The target was a nuclear transport factor 2 family protein from Flavobacterium, possibly a single domain of it. The site combined a face of β-strands with a helix and nearby loops, offering aromatic and aliphatic side chains interspersed with charged ones.

Target sequence: MKIKTVCADKMILQSISESSVKGNKLSNESAAEFYKSIATIPSTMKFQEKILSYNIQIDGTMAHVWTPYEFYLNDKLSHTGVNTFTLFKEKDSWKIIYLIDTRRK

The binder was a 119-residue nanobody, which began as: EVQLLESGGGLVQPGGSLRLSCAASGRTSSLYRMAWFRQAPGKERELVSEIWLDGTIRYADSVKGRFTISRDNSKNTLYLQMNSLKPEDTAVYYCNAQELGPFTVLRYWGQGTLVTVSS

This is the structural model for those sequences.
């Protein structure tokens, strides 16, 4: 995963987890914490995100992208959800400045 | 959401044994790492042992050869077998689990179970 090459330095990362028992929760993470977590994963473990579709809207140097996804661990479906990205065009490259996703079984 | 519930703590004499359990519920198939941490009074929480989805296991140096971590996937339960217990093992023991996602890691903690090792 080459997330650092497409992410802004101050990118905001959030995730929504829904629970009928404890209610819905919003979690926050810094990019640095996420990169650190990824670095600790044993090399024999595999993970993959499959993007099912893209819905993209652009206004000048801003883009919004809606992507339903499936996430796999060791080739088994772990969870599904939707990513939403807000991007900003900095010179000649688009950078993700905000991401929030949902996680469902 | 994942919930974790520890049990099995108690009072034991030096040299004794205890087995801790952590029952996991919810979206447990998404957990790629589970671990035991402990926190003694006046000290920072420290990693005791961890087990990864691929079976990789790691231990803190202070517990190697005495503690054994294991996971029963059919019961969604994490265990810590603690043998040859010492007074310095006295702490609240916490179950920890991590769920990997495309861009974030969600972290879950139990409420802890107290282990006291004294004469």
């Amino acid at each position: 995963m080459k997330i650092k090459t497409v992410c802004a330095d101050k990118m905001i990362l959030q995730s929504i987890s829904e629970s009928s028992v404890k209610g819905n929760k919003l979690s926050n993470e810094s990019a640095a914490e996420f990169y650190k977590s990824i670095a600790t994963i044993p090399s024999t473990m595999k993970f993959q995100e499959k993007i099912l579709s893209y819905n993209i809207q652009i206004d000048g140097t801003m883009a919004h992208v809606w992507t339903p996804y499936e996430f796999y661990l060791n080739d088994k479906l772990s969870h599904t959800g939707v990513n939403t990205f807000t991007l900003f065009k900095e010179k000649d490259s688009w950078k993700i400045i905000y991401l929030i996703d949902t996680r469902r079984k | 959401e994942v919930q974790l519930l520890e049990s099995g703590g108690g009072l034991v004499q030096p040299g004794g044994s205890l087995r801790l359990s952590c029952a996991a519920s919810g979206r447990t198939s998404s957990l790629y790492r589970m671990a035991w941490f402990r926190q003694a009074p006046g000290k920072e929480r420290e990693l005791v042992s961890e087990i990864w989805l691929d079976g990789t296991i790691r231990y803190a140096d202070s517990v190697k050869g005495r503690f054994t971590i294991s996971r029963d996937n059919s019961k969604n339960t994490l265990y810590l077998q603690m043998n040859s217990l010492k007074p310095e093992d006295t702490a609240v023991y916490y179950c920890n689990a991590q769920e990997l996602g495309p861009f974030t890691v969600l972290r879950y903690w139990g409420q802890g179970t107290l282990v006291t090792v004294s004469s």

Numbering runs sequentially along each chain, not by an antibody scheme, and every substitution is in the binder. All structures and binding effects here were inferred by computation, not observed.

At the outset, CDR3 lay across the target's strands and reached its helix, while CDR2 covered the target's stretch from Thr40 to Met45.

Relative to that design, Ser30→Arg in CDR1 was predicted to strengthen the association. Serine had rested against the target's Ser78, whereas arginine only brushed the area, including the target's Arg103 to Lys105. Elsewhere, the binder's Arg58 gained a hydrogen bond to the backbone of the target's Thr40, so the benefit may have been indirect. This variant became the current lead.

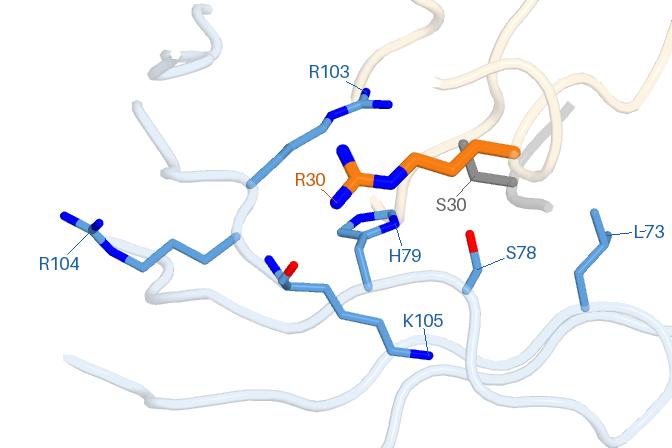
Ser30→Arg near the target's Ser78 and Arg103 to Lys105, with the old side chain gray, the new one orange and target residues blue. Dashes in these pictures mark polar contacts in a single prediction; the description keeps to bonds found in a majority of the models.

So, the Asp54→Asn variant versus the current lead: they were modelled to bind about equally. Both CDR2 side chains hydrogen-bonded to the target's Thr44 and lay against its Met45, suggesting that the charge was dispensable. The lead kept aspartate.

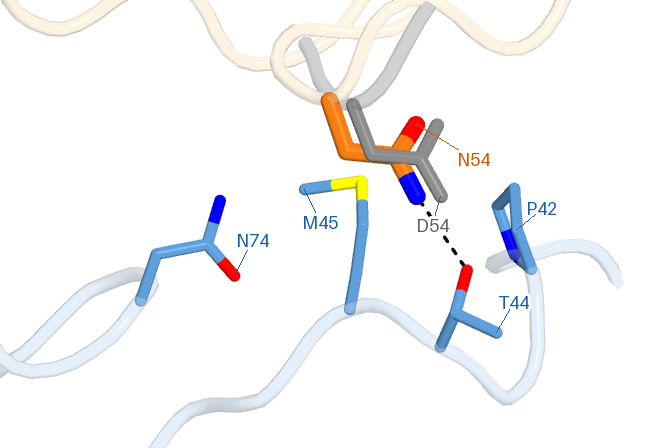
Asp54→Asn beside the target's Pro42, Thr44 and Met45.

Tyr32→Gln in CDR1 was expected to leave binding much as it was. Glutamine retained the target's Met45 and Leu73 but let go of its Ile41. Elsewhere, new hydrogen bonds perhaps offset lost packing. Tyrosine stayed.

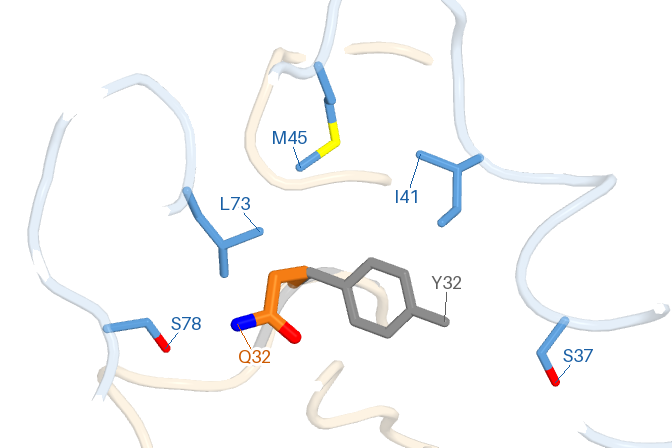
Tyr32→Gln among the target's Ile41, Met45 and Leu73.

With Tyr32→Arg, Leu53→Val, Glu99→Gln and Val105→Ser, the predicted association deteriorated sharply, and the variant was dropped. It could not be placed reliably, so explanations rest on the earlier contacts. Glutamine could not preserve Glu99's salt bridge to the target's Arg103, and the other three substitutions altered hydrophobic contacts, but none could be singled out.

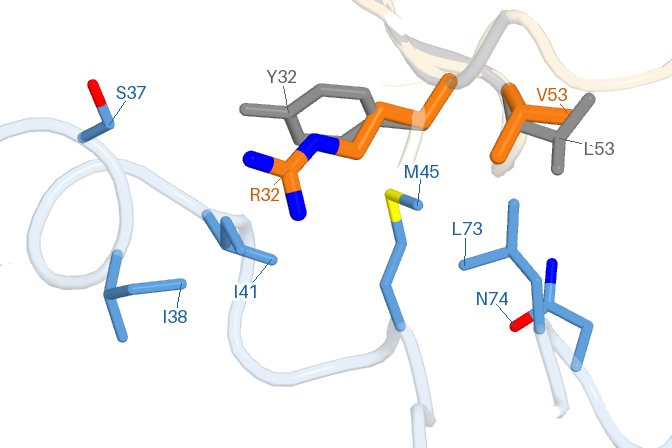
Tyr32→Arg and Leu53→Val, laid onto the earlier design's pose near the target's Ile41, Met45 and Leu73.

Following Trp52→Leu, Thr56→Leu, Phe103→Trp and Val105→Lys, the binder was predicted to bind far more weakly, with no dependable geometry. Its Phe103 had nestled against the target's Phe85 and Leu99, and its Val105 against the target's Phe34. Extra bulk or charge may have suited those greasy surfaces poorly, though the two CDR2 changes could also have contributed. None was kept.

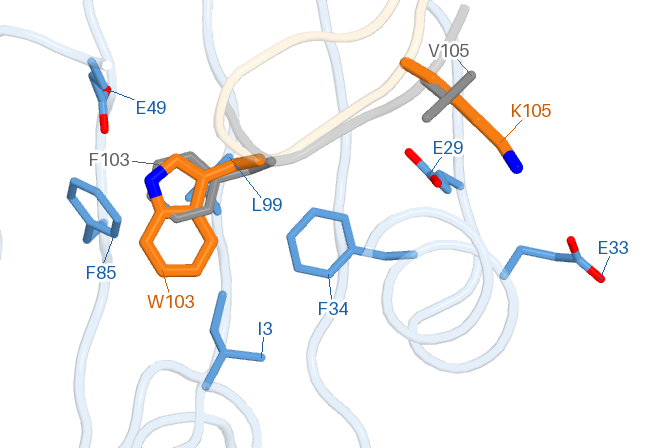
Phe103→Trp and Val105→Lys with the target's Phe34, Phe85 and Leu99.

Relative to the current lead, Val105→Tyr alone weakened the computed association and was discarded. Valine had touched the target's Phe34 while its backbone hydrogen-bonded to the target's Glu29. Tyrosine's placement was uncertain, but a large ring plausibly crowded this part of CDR3.

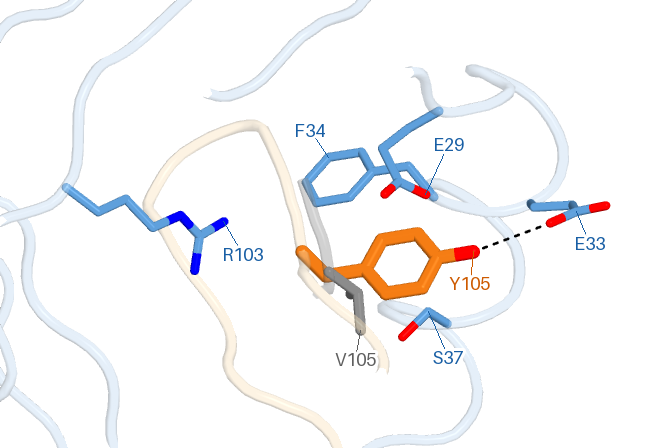
Val105→Tyr near the target's Glu29 and Phe34.

The variant with Trp52→Tyr, Leu100→Arg, Gly101→Glu and Pro102→His was modelled to bind much more weakly, and the lead stood. Leu100 had occupied a hydrophobic patch formed by the target's Ile41, Phe47 and Phe71, and Pro102 had met its Tyr69 and Phe71. Polar replacements may have disrupted this packing, although no trustworthy structure emerged.

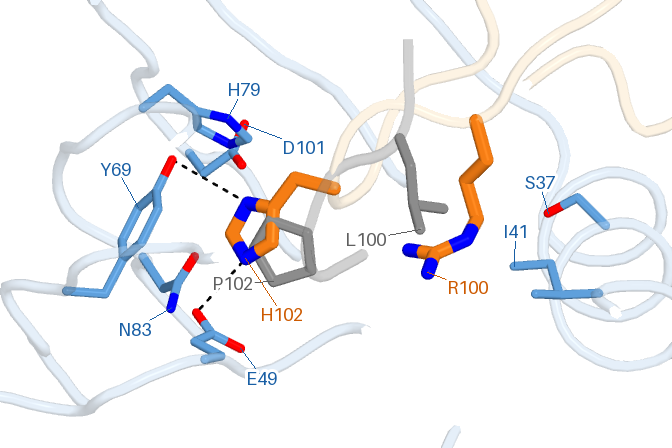
Pro102→His and Leu100→Arg with the target's Ile41, Glu49 and Tyr69.

Arg30→Tyr, Leu100→Val, Pro102→Gly and Leu106→Trp together were expected to weaken binding, and were set aside. The binding mode was unresolved. Valine might have fallen short of the hydrophobic patch, glycine might have loosened CDR3, and tryptophan replaced a leucine that had leaned on the target's Arg103.

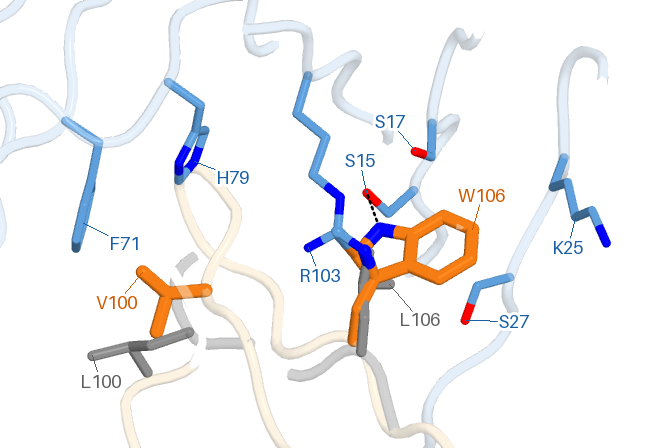
Leu106→Trp and Leu100→Val near the target's Ser17, Phe71 and Arg103.

With Asp54→Ile, Leu100→Asp, Phe103→Ile and Thr104→Tyr, the modelled association deteriorated greatly, leaving no credible arrangement and the same lead. The replaced side chains at 54 and 104 had hydrogen-bonded to the target's Thr44 and Arg103, respectively. Burying aspartate in the hydrophobic patch would probably also have been costly.

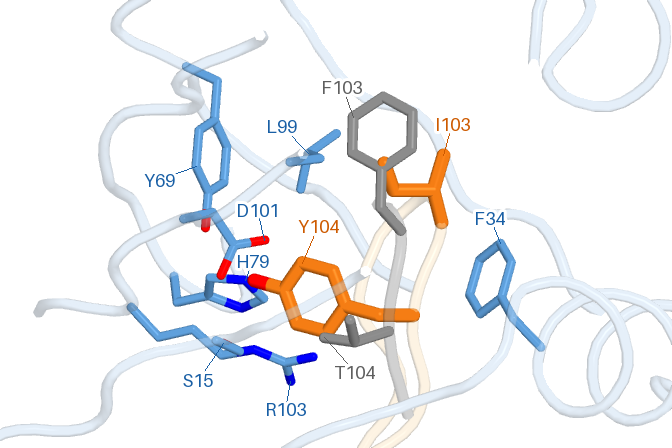
Thr104→Tyr and Phe103→Ile, laid onto the earlier design's pose near the target's Ser15, Leu99 and Arg103.

Following Arg30→Tyr, Leu53→Ile, Leu100→Val and Pro102→Lys, predicted binding was much weaker, and these too were dropped. The complex was poorly defined. Shortening Leu100 while removing the proline ring again disturbed the residues facing the target's Phe71, though their individual effects remained unknown.

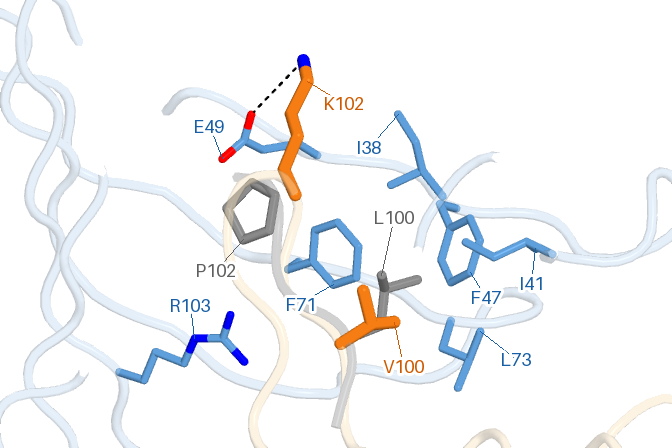
Leu100→Val and Pro102→Lys with the target's Phe47, Glu49 and Phe71.

Relative to the current lead, Trp52→Phe in CDR2 was computed to strengthen the association. The smaller ring still lay on the target's Thr40, Pro42 and Met45, but no longer on its Ile41. It may have fitted more comfortably, although the contacts alone did not explain the gain. The variant became the current lead.

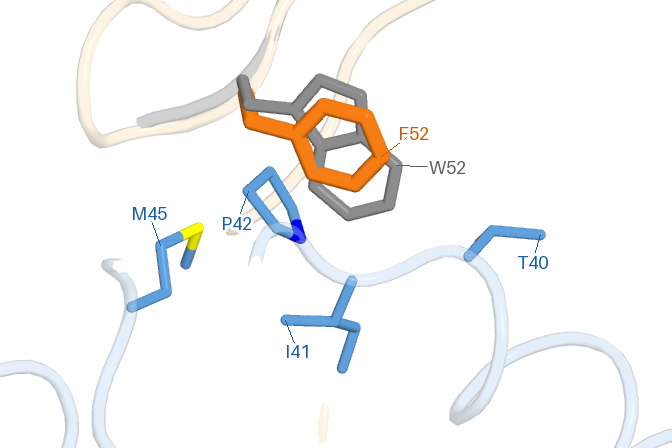
Trp52→Phe against the target's Thr40, Ile41, Pro42 and Met45.

The variant with Thr28→Ile, Arg30→Ser, Phe52→Trp and Thr104→Ile was predicted to bind more weakly, and was not kept. It reversed both accepted substitutions, losing hydrogen bonds from the binder's Arg30 and Arg58 to the backbone of the target's Arg104 and Thr40. Ile104 packed more widely but lacked threonine's side-chain hydrogen bond to the target's Arg103. Position 28 made no lasting contact either way.

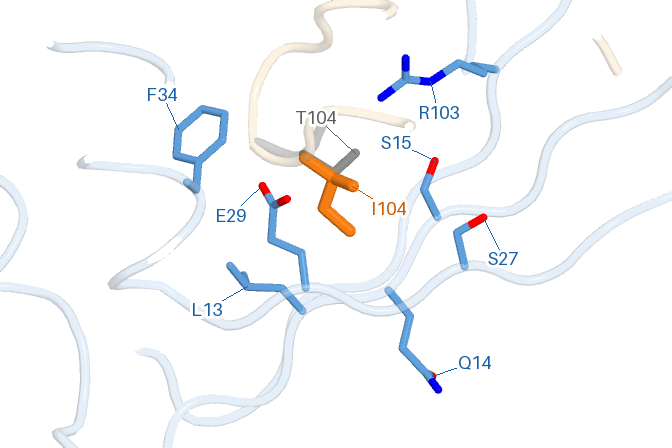
Thr104→Ile beside the target's Leu13, Ser15 and Arg103.

Gln98→Asn, Leu100→Met, Gly101→Arg and Leu106→Thr, all in CDR3, were expected to improve binding greatly. Where glycine had scarcely reached the target, Arg101 formed a salt bridge with the target's Asp101 and hydrogen bonds to its Ser17 and Ile16 backbone, despite the like charge of its Arg103 nearby. Flexible Met100 retained the target's Phe47 and Phe71 and exchanged its Ile41 for Phe34 and Ile38. Thr106 only grazed the target, and position 98 had no steady contact before or after. All four entered the current lead together.

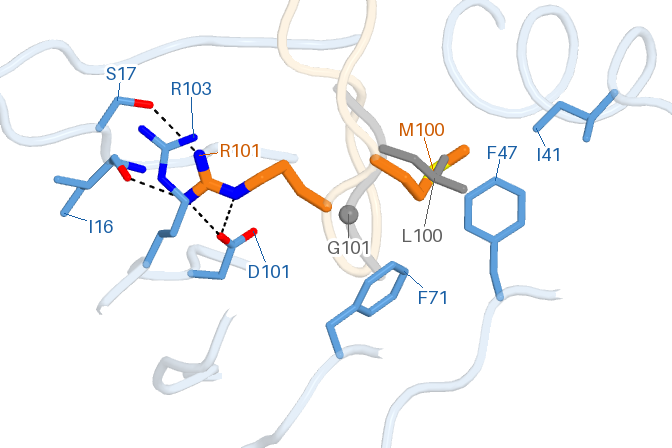
Leu100→Met and Gly101→Arg with the target's Ser17, Phe47, Phe71 and Asp101.

With Arg101→Leu, the predicted association deteriorated. Leucine still lay against the target's Arg103 but offered neither the salt bridge nor the hydrogen bonds. This single change suggested that arginine's polar network accounted for at least part of the preceding gain. Arginine was retained.

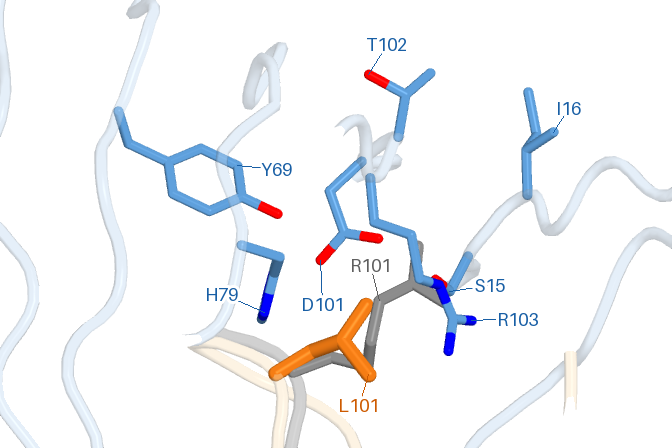
Arg101→Leu near the target's Ile16, Asp101 and Arg103.

Following Leu31→Asn in CDR1, the binder was modelled to bind far more weakly, and could not be positioned with confidence. Leucine had only skimmed the target's Leu73, so contacts did not explain the loss; it may have supported the loop's shape. It stayed in the lead.

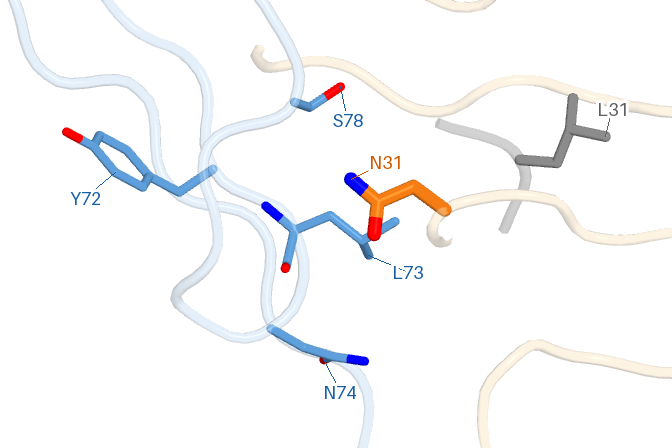
Leu31→Asn, laid onto the earlier design's pose beside the target's Leu73.

Relative to the current lead, Tyr32→Trp weakened the predicted association and was not adopted. Both rings met the target's Ile41, Phe47 and Leu73, but the binder's Phe52 lost its contact with that same Ile41. Since smaller glutamine had been tolerated earlier, crowding was a plausible cause.

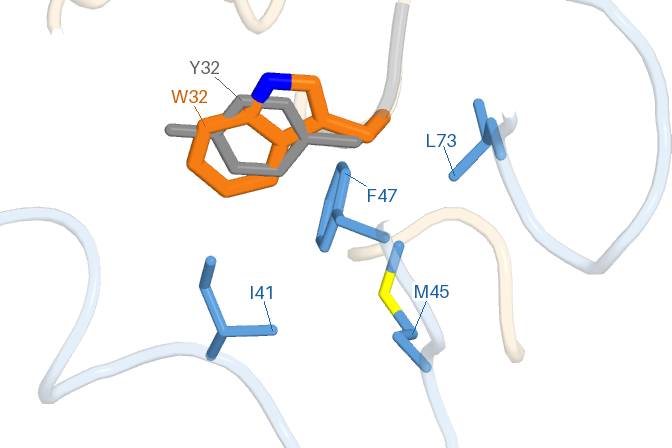
Tyr32→Trp among the target's Ile41, Phe47 and Leu73.

The variant with Tyr32→Trp, Leu53→Phe, Asp54→Asn and Pro102→Leu was computed to bind much more weakly, without a reliable structure, and the lead stood. Beyond the already unfavorable tryptophan, it put a ring where Leu53 had met the target's Met45 and Leu73, and removed a proline seated against the target's Tyr69 and Asn83. Either might have deepened the loss.

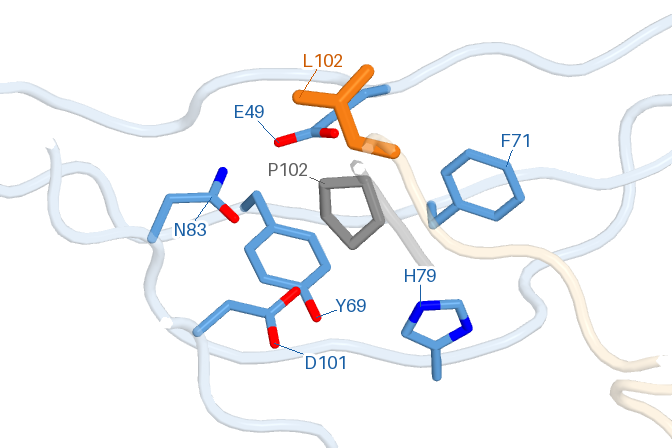
Pro102→Leu near the target's Glu49, Tyr69 and Asn83.

The best design overall therefore carried Ser30→Arg, Trp52→Phe, Gln98→Asn, Leu100→Met, Gly101→Arg and Leu106→Thr. It was predicted to bind far better than the starting nanobody, through a confidently modelled interface.

Its sequence was: EVQLLESGGGLVQPGGSLRLSCAASGRTSRLYRMAWFRQAPGKERELVSEIFLDGTIRYADSVKGRFTISRDNSKNTLYLQMNSLKPEDTAVYYCNANEMRPFTVTRYWGQGTLVTVSS

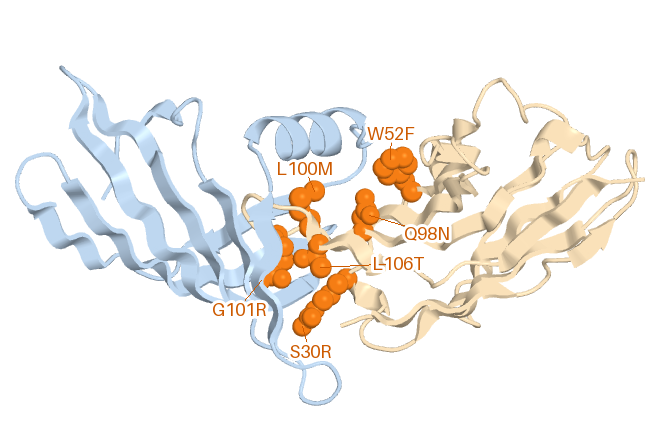
The final complex, with the target pale blue, the binder pale orange and side chains that differ from the start as orange spheres.

For this target, the predictions favored an interface centered on CDR3. They supported arginine at binder position 101, pairing with the target's Asp101 and Ser17, and compact valine at 105 against its Phe34. The best design also had a long hydrophobic residue at 100 for the target's Phe47 and Phe71, proline at 102, phenylalanine at 103 for its Phe85 and Leu99, and glutamate at 99 for its Arg103, although these positions were only ever changed in groups.

Around that core, the predictions favored arginine at 30, leucine at 31 and phenylalanine at 52, while accepting tyrosine or glutamine at 32 and aspartate or asparagine at 54. They argued against oversized rings at 32, 52 and 105, against asparagine at 31 and leucine at 101, and, more tentatively, against shortening or charging the side chain at 100 or replacing the proline at 102.